The starting design is a nanobody that sits against a helix and the adjoining loop and strand of its target, the putative pterin-4-alpha-carbinolamine dehydratase of Aeromonas salmonicida. All structures and binding effects here are computed, not measured, and may be mistaken.

Target: MSELASQQCEACRADAPKVSEQELSELMHLIPDWQPLVVKGELQLRREFTFRNFKEALAFTNRLGELAEAEFHHPAILTEWGKVTVSWWTHKIGGLHRNDFIMAARTDQLLSDPLHK

Starting nanobody: QVQLVESGGGVVQPGRSLRLSCAASGFTGSTYSTGWYRQAPGKQRELVASIYSRPGSTYYADSVKGRFTISRDNSKNTMYLQMNSLKPEDTAVYYCAKFLKISDETFKFVWGQGTQVTVSS

This is the structural model for those sequences.
């Protein structure tokens, strides 16, 4: 289990600083399957997940939605046949907060269900 | 086209040492950090150690702290992982990875192919 995924999300104030480039490089090593990219001037974390069909993609989407509601921090989710694209960022600061990395790590853990393999 | 090649893996007895190397070639961007990862059969890949471009900035997983040391040799464009006091739990395929800044807003991970380390009595 990722050490990052076990950490608790913090309340994020609108004036909280975005993660620095040093913090980005450190945190990205904990979620190396994610891609940082800029969308409309705001840095986000994005990962594409592949599935056999739409049914499995939708099931993953619903599990991710439940995780997001439990933490009251929400991603963008694009669900397609055999593929789900997930983007994490913090709207109120217009970029990345440590919480986004925690949620990305927890998103990865949804694939590691003992009942599936 | 950046390529990373790991070497130095092998079969050793508990308590012995190995030194892994990660040679980089074809690099044209800025390296922000280099990390060593490992993956045991049936387990998720985990970060073992990383070193950042700023001097003195390193990370070690708790399971290897005090036993493993990450270092770099810029003249050889090579990163190292010195693994001392090896335990059976350290058995895994070890991968190096570099986190690169390609442009002001573009970042990329590059991975090596892995090298097997087996610690058994």
């Amino acid at each position: 289990m990722s050490e990052l995924a076990s950490q608790q999300c913090e309340a994020c104030r609108a004036d909280a600083p975005k993660v620095s480039e040093q913090e980005l490089s450190e945190l990205m090593h904990l979620i190396p399957d994610w891609q940082p990219l800029v969308v409309k001037g705001e840095l986000q974390l994005r990962r594409e997940f592949t599935f056999r069909n739409f049914k499995e993609a939708l099931a993953f989407t619903n599990r991710l939605g439940e995780l997001a509601e439990a933490e009251f921090h929400h991603p963008a989710i694009l669900t397609e046949w055999g593929k789900v694209t997930v983007s994490w960022w913090t709207h109120k600061i217009g970029g990345l907060h440590r919480n986004d990395f925690i949620m990305a790590a927890r998103t990865d853990q949804l694939l590691s269900d003992p009942l599936h393999k | 086209q950046v390529q990373l090649v790991e070497s130095g893996g092998g079969v050793v007895q508990p308590g012995r040492s190995l030194r892994l190397s990660c040679a980089a070639s074809g690099f044209t961007g800025s390296t922000y950090s280099t990390g060593w990862y490992r993956q045991a059969p049936g387990k998720q890949r985990e970060l073992v150690a990383s070193i950042y471009s700023r001097p003195g900035s390193t990370y070690y997983a708790d399971s290897v702290k005090g036993r493993f040391t990450i270092s770099r040799d810029n003249s050889k464009n090579t990163m190292y992982l010195q693994m001392n006091s090896l335990k059976p739990e350290d058995t895994a395929v070890y991968y190096c990875a570099k986190f690169l800044k390609i442009s002001d807003e573009t970042f990329k991970f590059v991975w090596g192919q892995g090298t097997q380390v087996t610690v058994s009595s």

Numbering runs sequentially along each chain, without an antibody scheme. In the binder's CDR3 loop, Phe99, Phe107 and Phe109 cover a largely nonpolar target patch around Leu24, Met28 and Pro36. CDR1 and CDR2 meet the helix, while framework residues reach target His29, Pro32 and Asp33. Each mutant is made from, and compared with, the best design so far, called the template.

## Mutant 1: positions 59 and 107

Changing tyrosine 59 to histidine and phenylalanine 107 to methionine leaves predicted stability about the same. Met107 retains contact with target Pro36 and Leu43 but not Leu24, and His59 loses a glancing contact with target Glu3. The template stays.

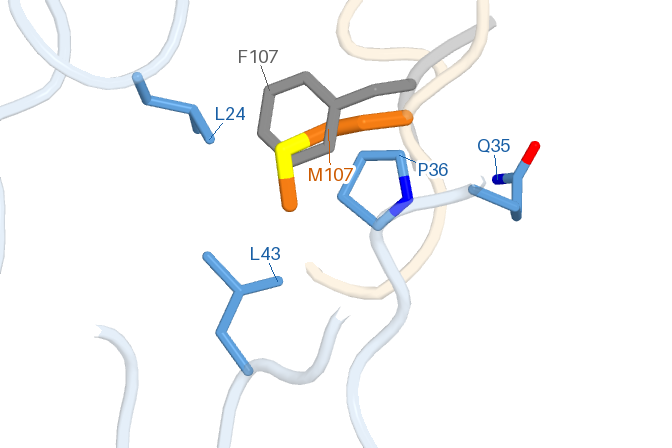
Phenylalanine 107 (old, gray) to methionine (new, orange), with target Leu24, Gln35, Pro36 and Leu43 (blue). Each close-up shows one of several predicted models, with close polar atoms joined by dashes; the text counts only contacts that most of the models share.

## Mutant 2: positions 34, 101 and 105

Together, threonine 34 to histidine, lysine 101 to asparagine and glutamate 105 to isoleucine are predicted to destabilize the complex greatly. In the template, Lys101 forms a salt bridge with target Glu21, and Glu105 rests on target Val38. Neutral asparagine cannot keep that bridge, but no reliable structure emerges to separate the three effects.

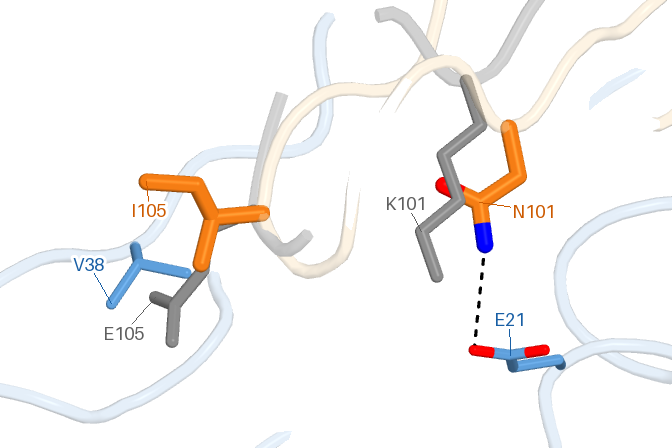
Lysine 101 to asparagine and glutamate 105 to isoleucine, with target Glu21 and Val38.

## Mutant 3: positions 33 and 34

Serine 33 to alanine with threonine 34 to serine is predicted to destabilize the complex. Ser33 hydrogen-bonds to target His29, which Thr34 grazes. Losing the Ser33 hydroxyl may matter in this template, though the mutant's placement is uncertain.

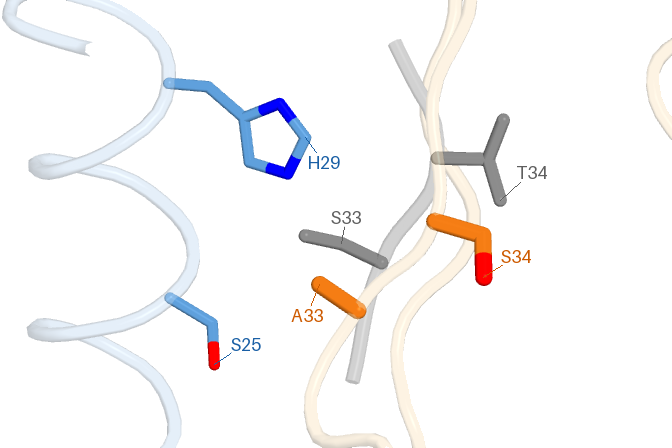
Serine 33 to alanine and threonine 34 to serine, with target Ser25 and His29.

## Mutant 4: position 109

On its own, phenylalanine 109 to asparagine is predicted to destabilize the complex severely. The ring lies against target Met28, His29 and Pro32. The new arrangement is unresolved, but a small polar amide probably cannot replace that broad nonpolar surface.

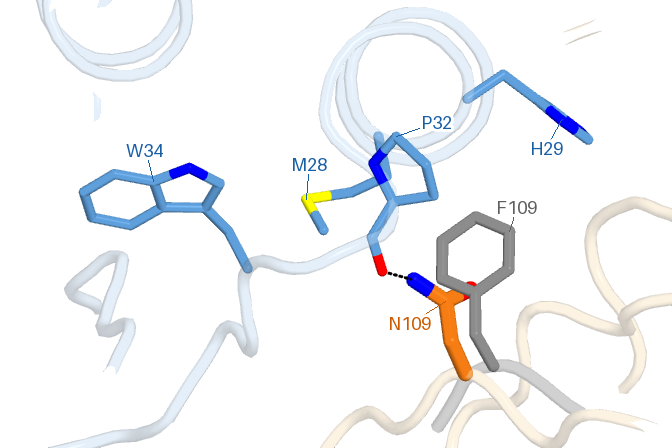
Phenylalanine 109 to asparagine, with target Met28, His29, Pro32 and Trp34.

## Mutant 5: position 101

A large destabilization is predicted for lysine 101 to glycine. Glycine removes the charge that pairs with target Glu21 and may also loosen CDR3. Without a dependable model, either could be responsible.

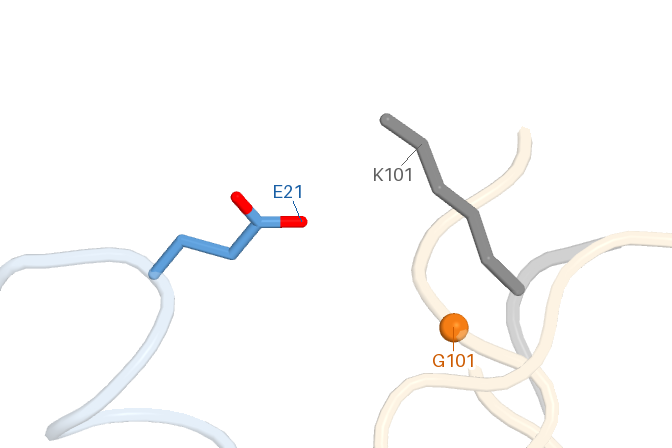
Lysine 101 to glycine, with target Glu21.

## Mutant 6: positions 32 and 105

Tyrosine 32 to histidine plus glutamate 105 to lysine has little predicted effect. His32 still hydrogen-bonds to target Glu21, at its backbone. Lys105 rests on target Val38 as glutamate does, suggesting that charge matters little to this contact.

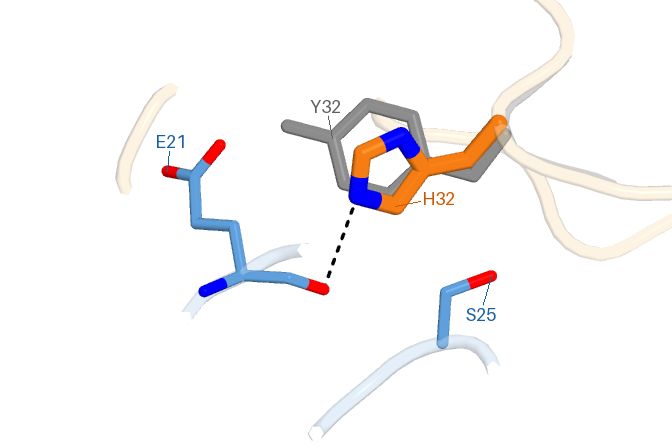
Tyrosine 32 to histidine, with target Glu21 and Ser25.

## Mutant 7: position 34

Predicted stability hardly moves on changing threonine 34 to lysine. Both only graze target His29. The salt bridge from Lys101 to target Glu21 disappears without evident cost, so that bridge alone may not explain mutant 5.

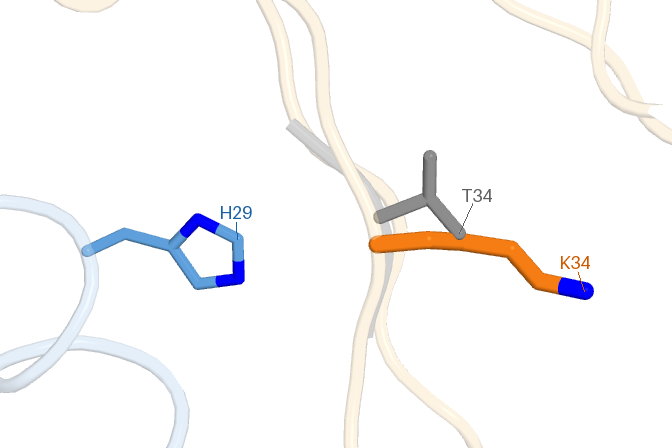
Threonine 34 to lysine, with target His29.

## Mutant 8: position 52

Tyrosine 52 to serine is predicted to stabilize the complex greatly. Tyrosine leans on target Ser25 and Glu26, whereas serine hydrogen-bonds to target Gln22 and Glu26. Binder Ser33 also gains a bond to the backbone of target Ser25. The smaller side chain plausibly lets both loops settle against this polar face of the helix. This mutant becomes the template.

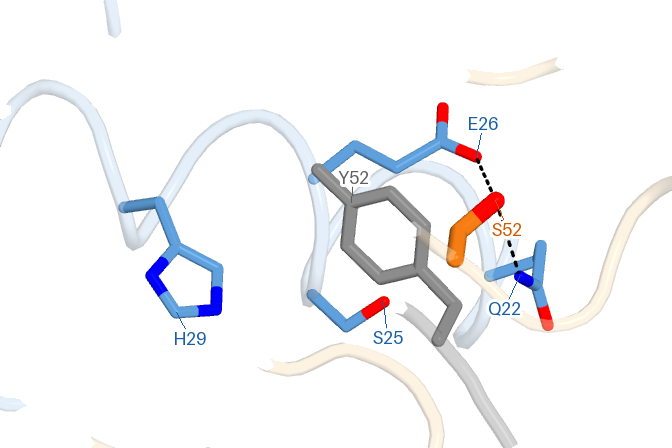
Tyrosine 52 to serine, with target Gln22, Ser25, Glu26 and His29.

## Mutant 9: positions 105, 107 and 109

Combining glutamate 105 to phenylalanine, phenylalanine 107 to isoleucine and phenylalanine 109 to isoleucine is predicted to destabilize the complex sharply. The template's two rings cover target Leu24, Met28, His29, Pro32 and Pro36. Branched isoleucine may lack their reach, although no trustworthy structure confirms this, and the change beside target Val38 could contribute.

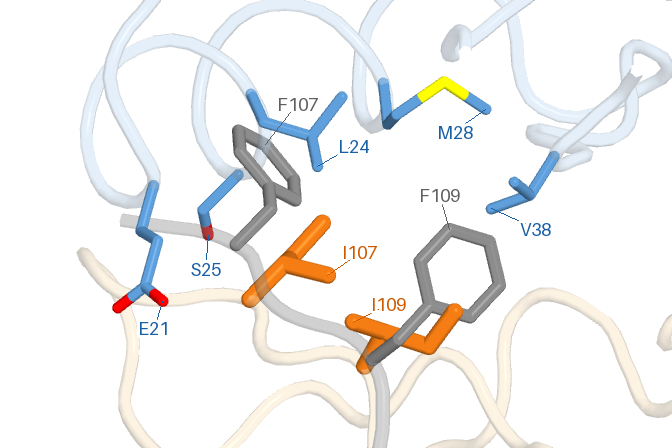
Phenylalanines 107 and 109 to isoleucine, the old binder overlaid on the new pose, with target Glu21, Leu24, Ser25, Met28 and Val38.

## Mutant 10: positions 32, 59 and 107

Strong destabilization is predicted for tyrosine 32 to histidine, tyrosine 59 to glycine and phenylalanine 107 to threonine. In the template, Tyr59 contacts target Leu30, and Phe107 contacts target Leu24 and Pro36. Shrinking both probably sacrifices nonpolar packing, but the mutant cannot be placed reliably.

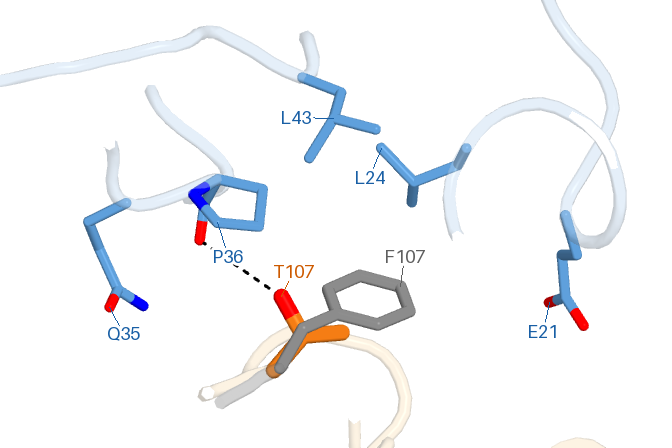
Phenylalanine 107 to threonine, with target Glu21, Leu24, Gln35, Pro36 and Leu43.

## Mutant 11: positions 54 and 59

Arginine 54 to threonine with tyrosine 59 to arginine is predicted to destabilize the complex. Target Glu26 loses its salt bridge to Arg54 and its hydrogen bond to Ser52. Arg59 pairs with target Glu3 but also approaches target Arg98, where repulsion may offset the gain.

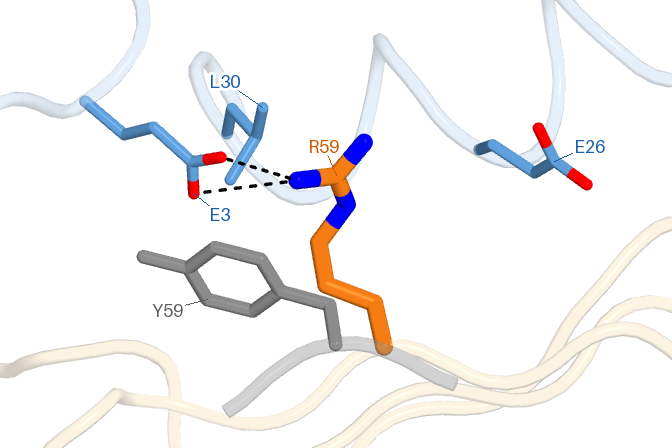
Tyrosine 59 to arginine, with target Glu3, Glu26 and Leu30.

## Mutant 12: positions 32, 34 and 107

Together, tyrosine 32 to glycine, threonine 34 to serine and phenylalanine 107 to tryptophan are predicted to stabilize the complex. Trp107 keeps phenylalanine's contacts and adds target Leu43. Gly32 gives up a hydrogen bond to target Glu21, while the neighboring Ser33 backbone gains one to target His29. The larger ring may fill the patch better, but its share is not isolated. All three mutations enter the template.

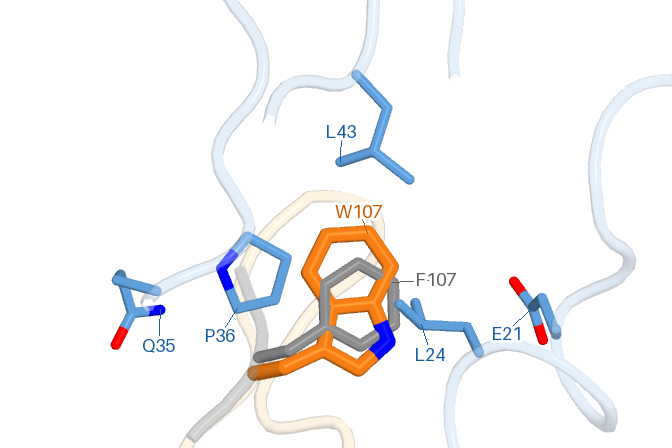
Phenylalanine 107 to tryptophan, with target Glu21, Leu24, Gln35, Pro36 and Leu43.

## Mutant 13: positions 33 and 55

Serine 33 to alanine with proline 55 to glycine is predicted to be roughly neutral. Ala33 lacks the hydroxyl, but its backbone bonds to target Ser25 and His29. Neither residue at 55 makes lasting target contact.

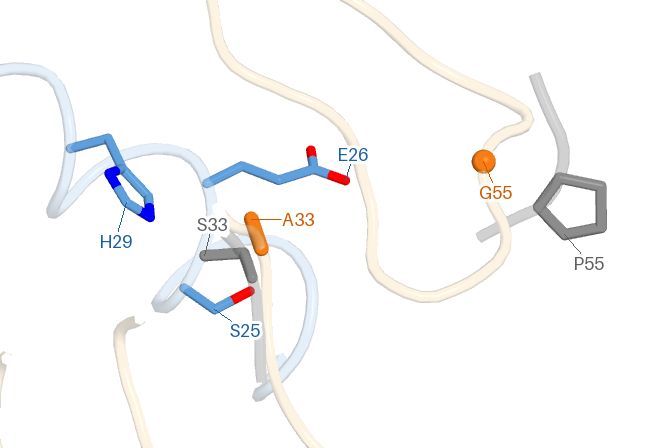
Serine 33 to alanine and proline 55 to glycine, with target Ser25, Glu26 and His29.

## Mutant 14: positions 33 and 107

Changing serine 33 to glutamine and tryptophan 107 to glutamine is predicted to destabilize the complex greatly. Gln33 may crowd the helix, and polar Gln107 seems a poor match for target Leu24, Pro36 and Leu43. The new contacts are too uncertain to tell.

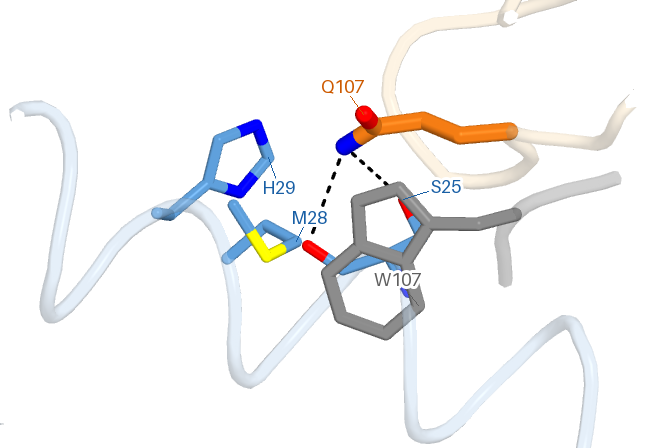
Tryptophan 107 to glutamine, the old binder overlaid on the new pose, with target Ser25, Met28 and His29.

## Mutant 15: position 99

Little change is predicted for phenylalanine 99 to leucine. Leucine keeps target Ser25 and Met28 but releases Leu24 and Pro36. New backbone hydrogen bonds, from Glu105 to target Val38 and Trp107 to target Pro36, may compensate. The template stays.

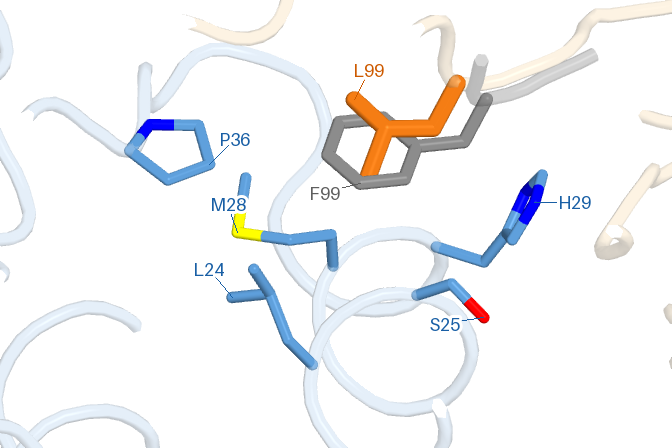
Phenylalanine 99 to leucine, with target Leu24, Ser25, Met28, His29 and Pro36.

## Mutant 16: position 33

Alone, serine 33 to alanine leaves predicted stability essentially unchanged and is not retained. Alanine nestles against target Ser25 and Glu26, with backbone bonds to target Ser25 and His29. The hydroxyl appears dispensable here, so mutant 3 may reflect its different surroundings.

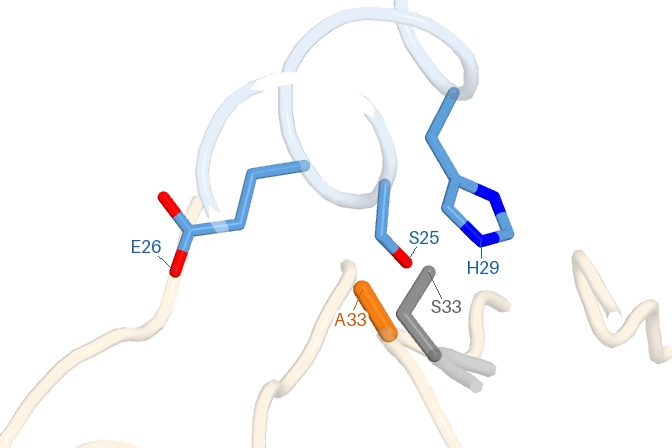
Serine 33 to alanine, with target Ser25, Glu26 and His29.

## Mutant 17: positions 33 and 99

Pairing serine 33 to alanine with phenylalanine 99 to leucine is predicted to stabilize the complex. Leu99 contacts only target Met28, while Trp107 extends onto target Leu37 and Val38, and Glu105 gains a backbone bond to that valine. Neither mutation helps alone, so the two smaller residues may jointly let CDR3 fit the strand better. Both join the template.

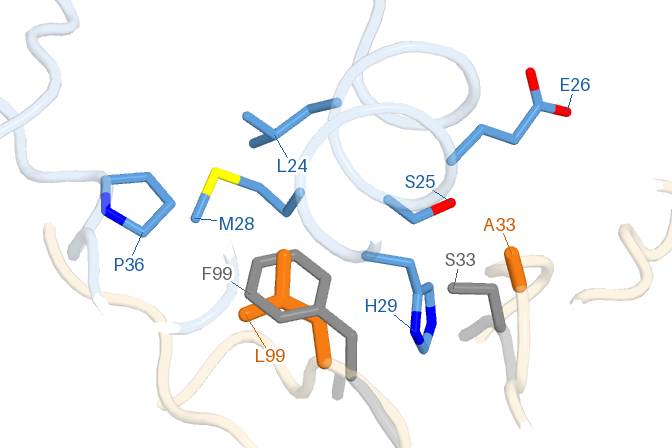
Serine 33 to alanine and phenylalanine 99 to leucine, with target Leu24, Ser25, Glu26, Met28, His29 and Pro36.

## Mutant 18: positions 55 and 103

Proline 55 to glycine and serine 103 to threonine make little predicted difference. Neither position steadily touches the target, before or after. Elsewhere, Ser52 loses its hydrogen bonds while Leu99 gains packing, perhaps an even trade.

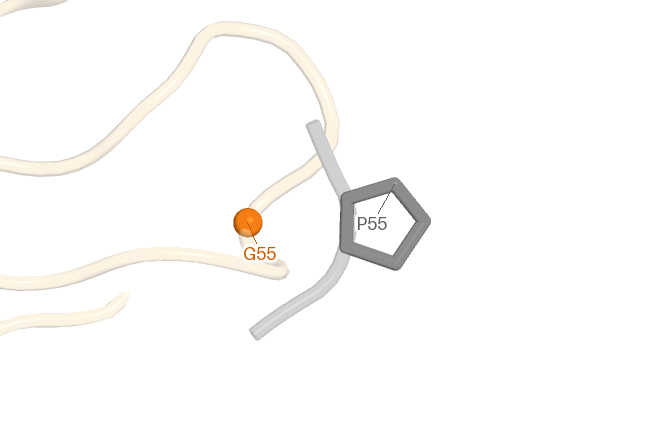
Proline 55 to glycine, the old binder overlaid on the new pose, with no target residue near enough to draw.

## Mutant 19: position 32

Glycine 32 to serine is predicted to leave the complex about as stable. Both residues merely brush target Ser25, and the added hydroxyl finds no steady target partner.

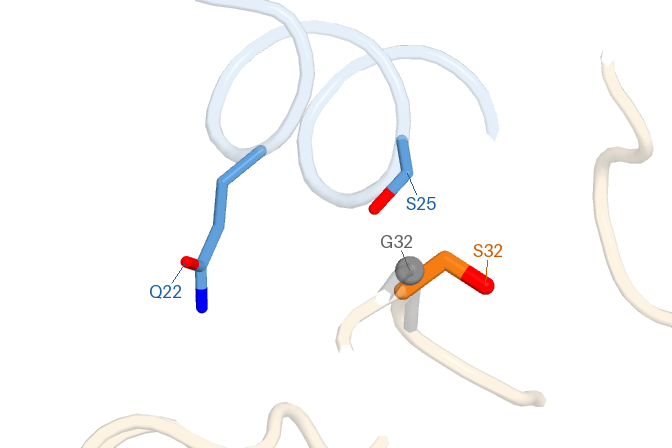
Glycine 32 to serine, with target Gln22 and Ser25.

## The resulting design

Mutant 17 is the best overall, with a complex predicted to be far more stable than the starting one. Its changed residues are Gly32, Ala33, Ser34, Ser52, Leu99 and Trp107.

Final nanobody: QVQLVESGGGVVQPGRSLRLSCAASGFTGSTGASGWYRQAPGKQRELVASISSRPGSTYYADSVKGRFTISRDNSKNTMYLQMNSLKPEDTAVYYCAKLLKISDETWKFVWGQGTQVTVSS

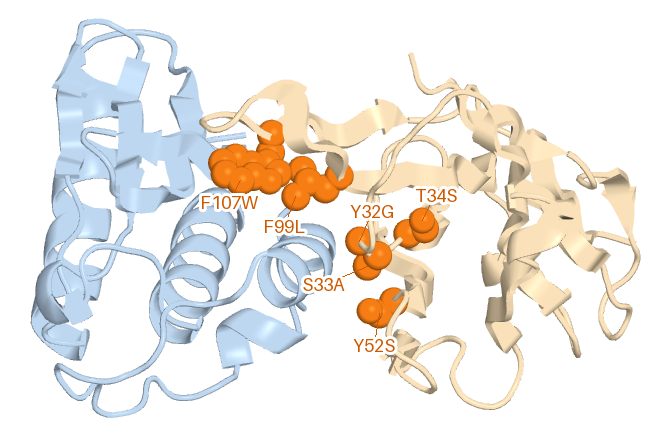
The final complex, target pale blue and binder pale orange, with side chains that differ from the start as orange spheres.

## What this target wants

The predictions favor large nonpolar side chains in CDR3: Phe109 over target Met28, His29 and Pro32, and Trp107 across target Leu24 and the strand. Leucine suffices at binder position 99 and is favored alongside Ala33. Against the helix's polar face they favor small binder residues, most clearly Ser52, with alanine or serine at 33.

They also favor keeping Arg54 and Lys101 opposite target Glu26 and Glu21. Framework Tyr37, Arg45, Leu47 and Trp111 complete the interface, though no mutation tests them. The changes to avoid, by these predictions, are asparagine at 109, glycine at 101 and, judging only from combined mutations, short branched or polar side chains at 107.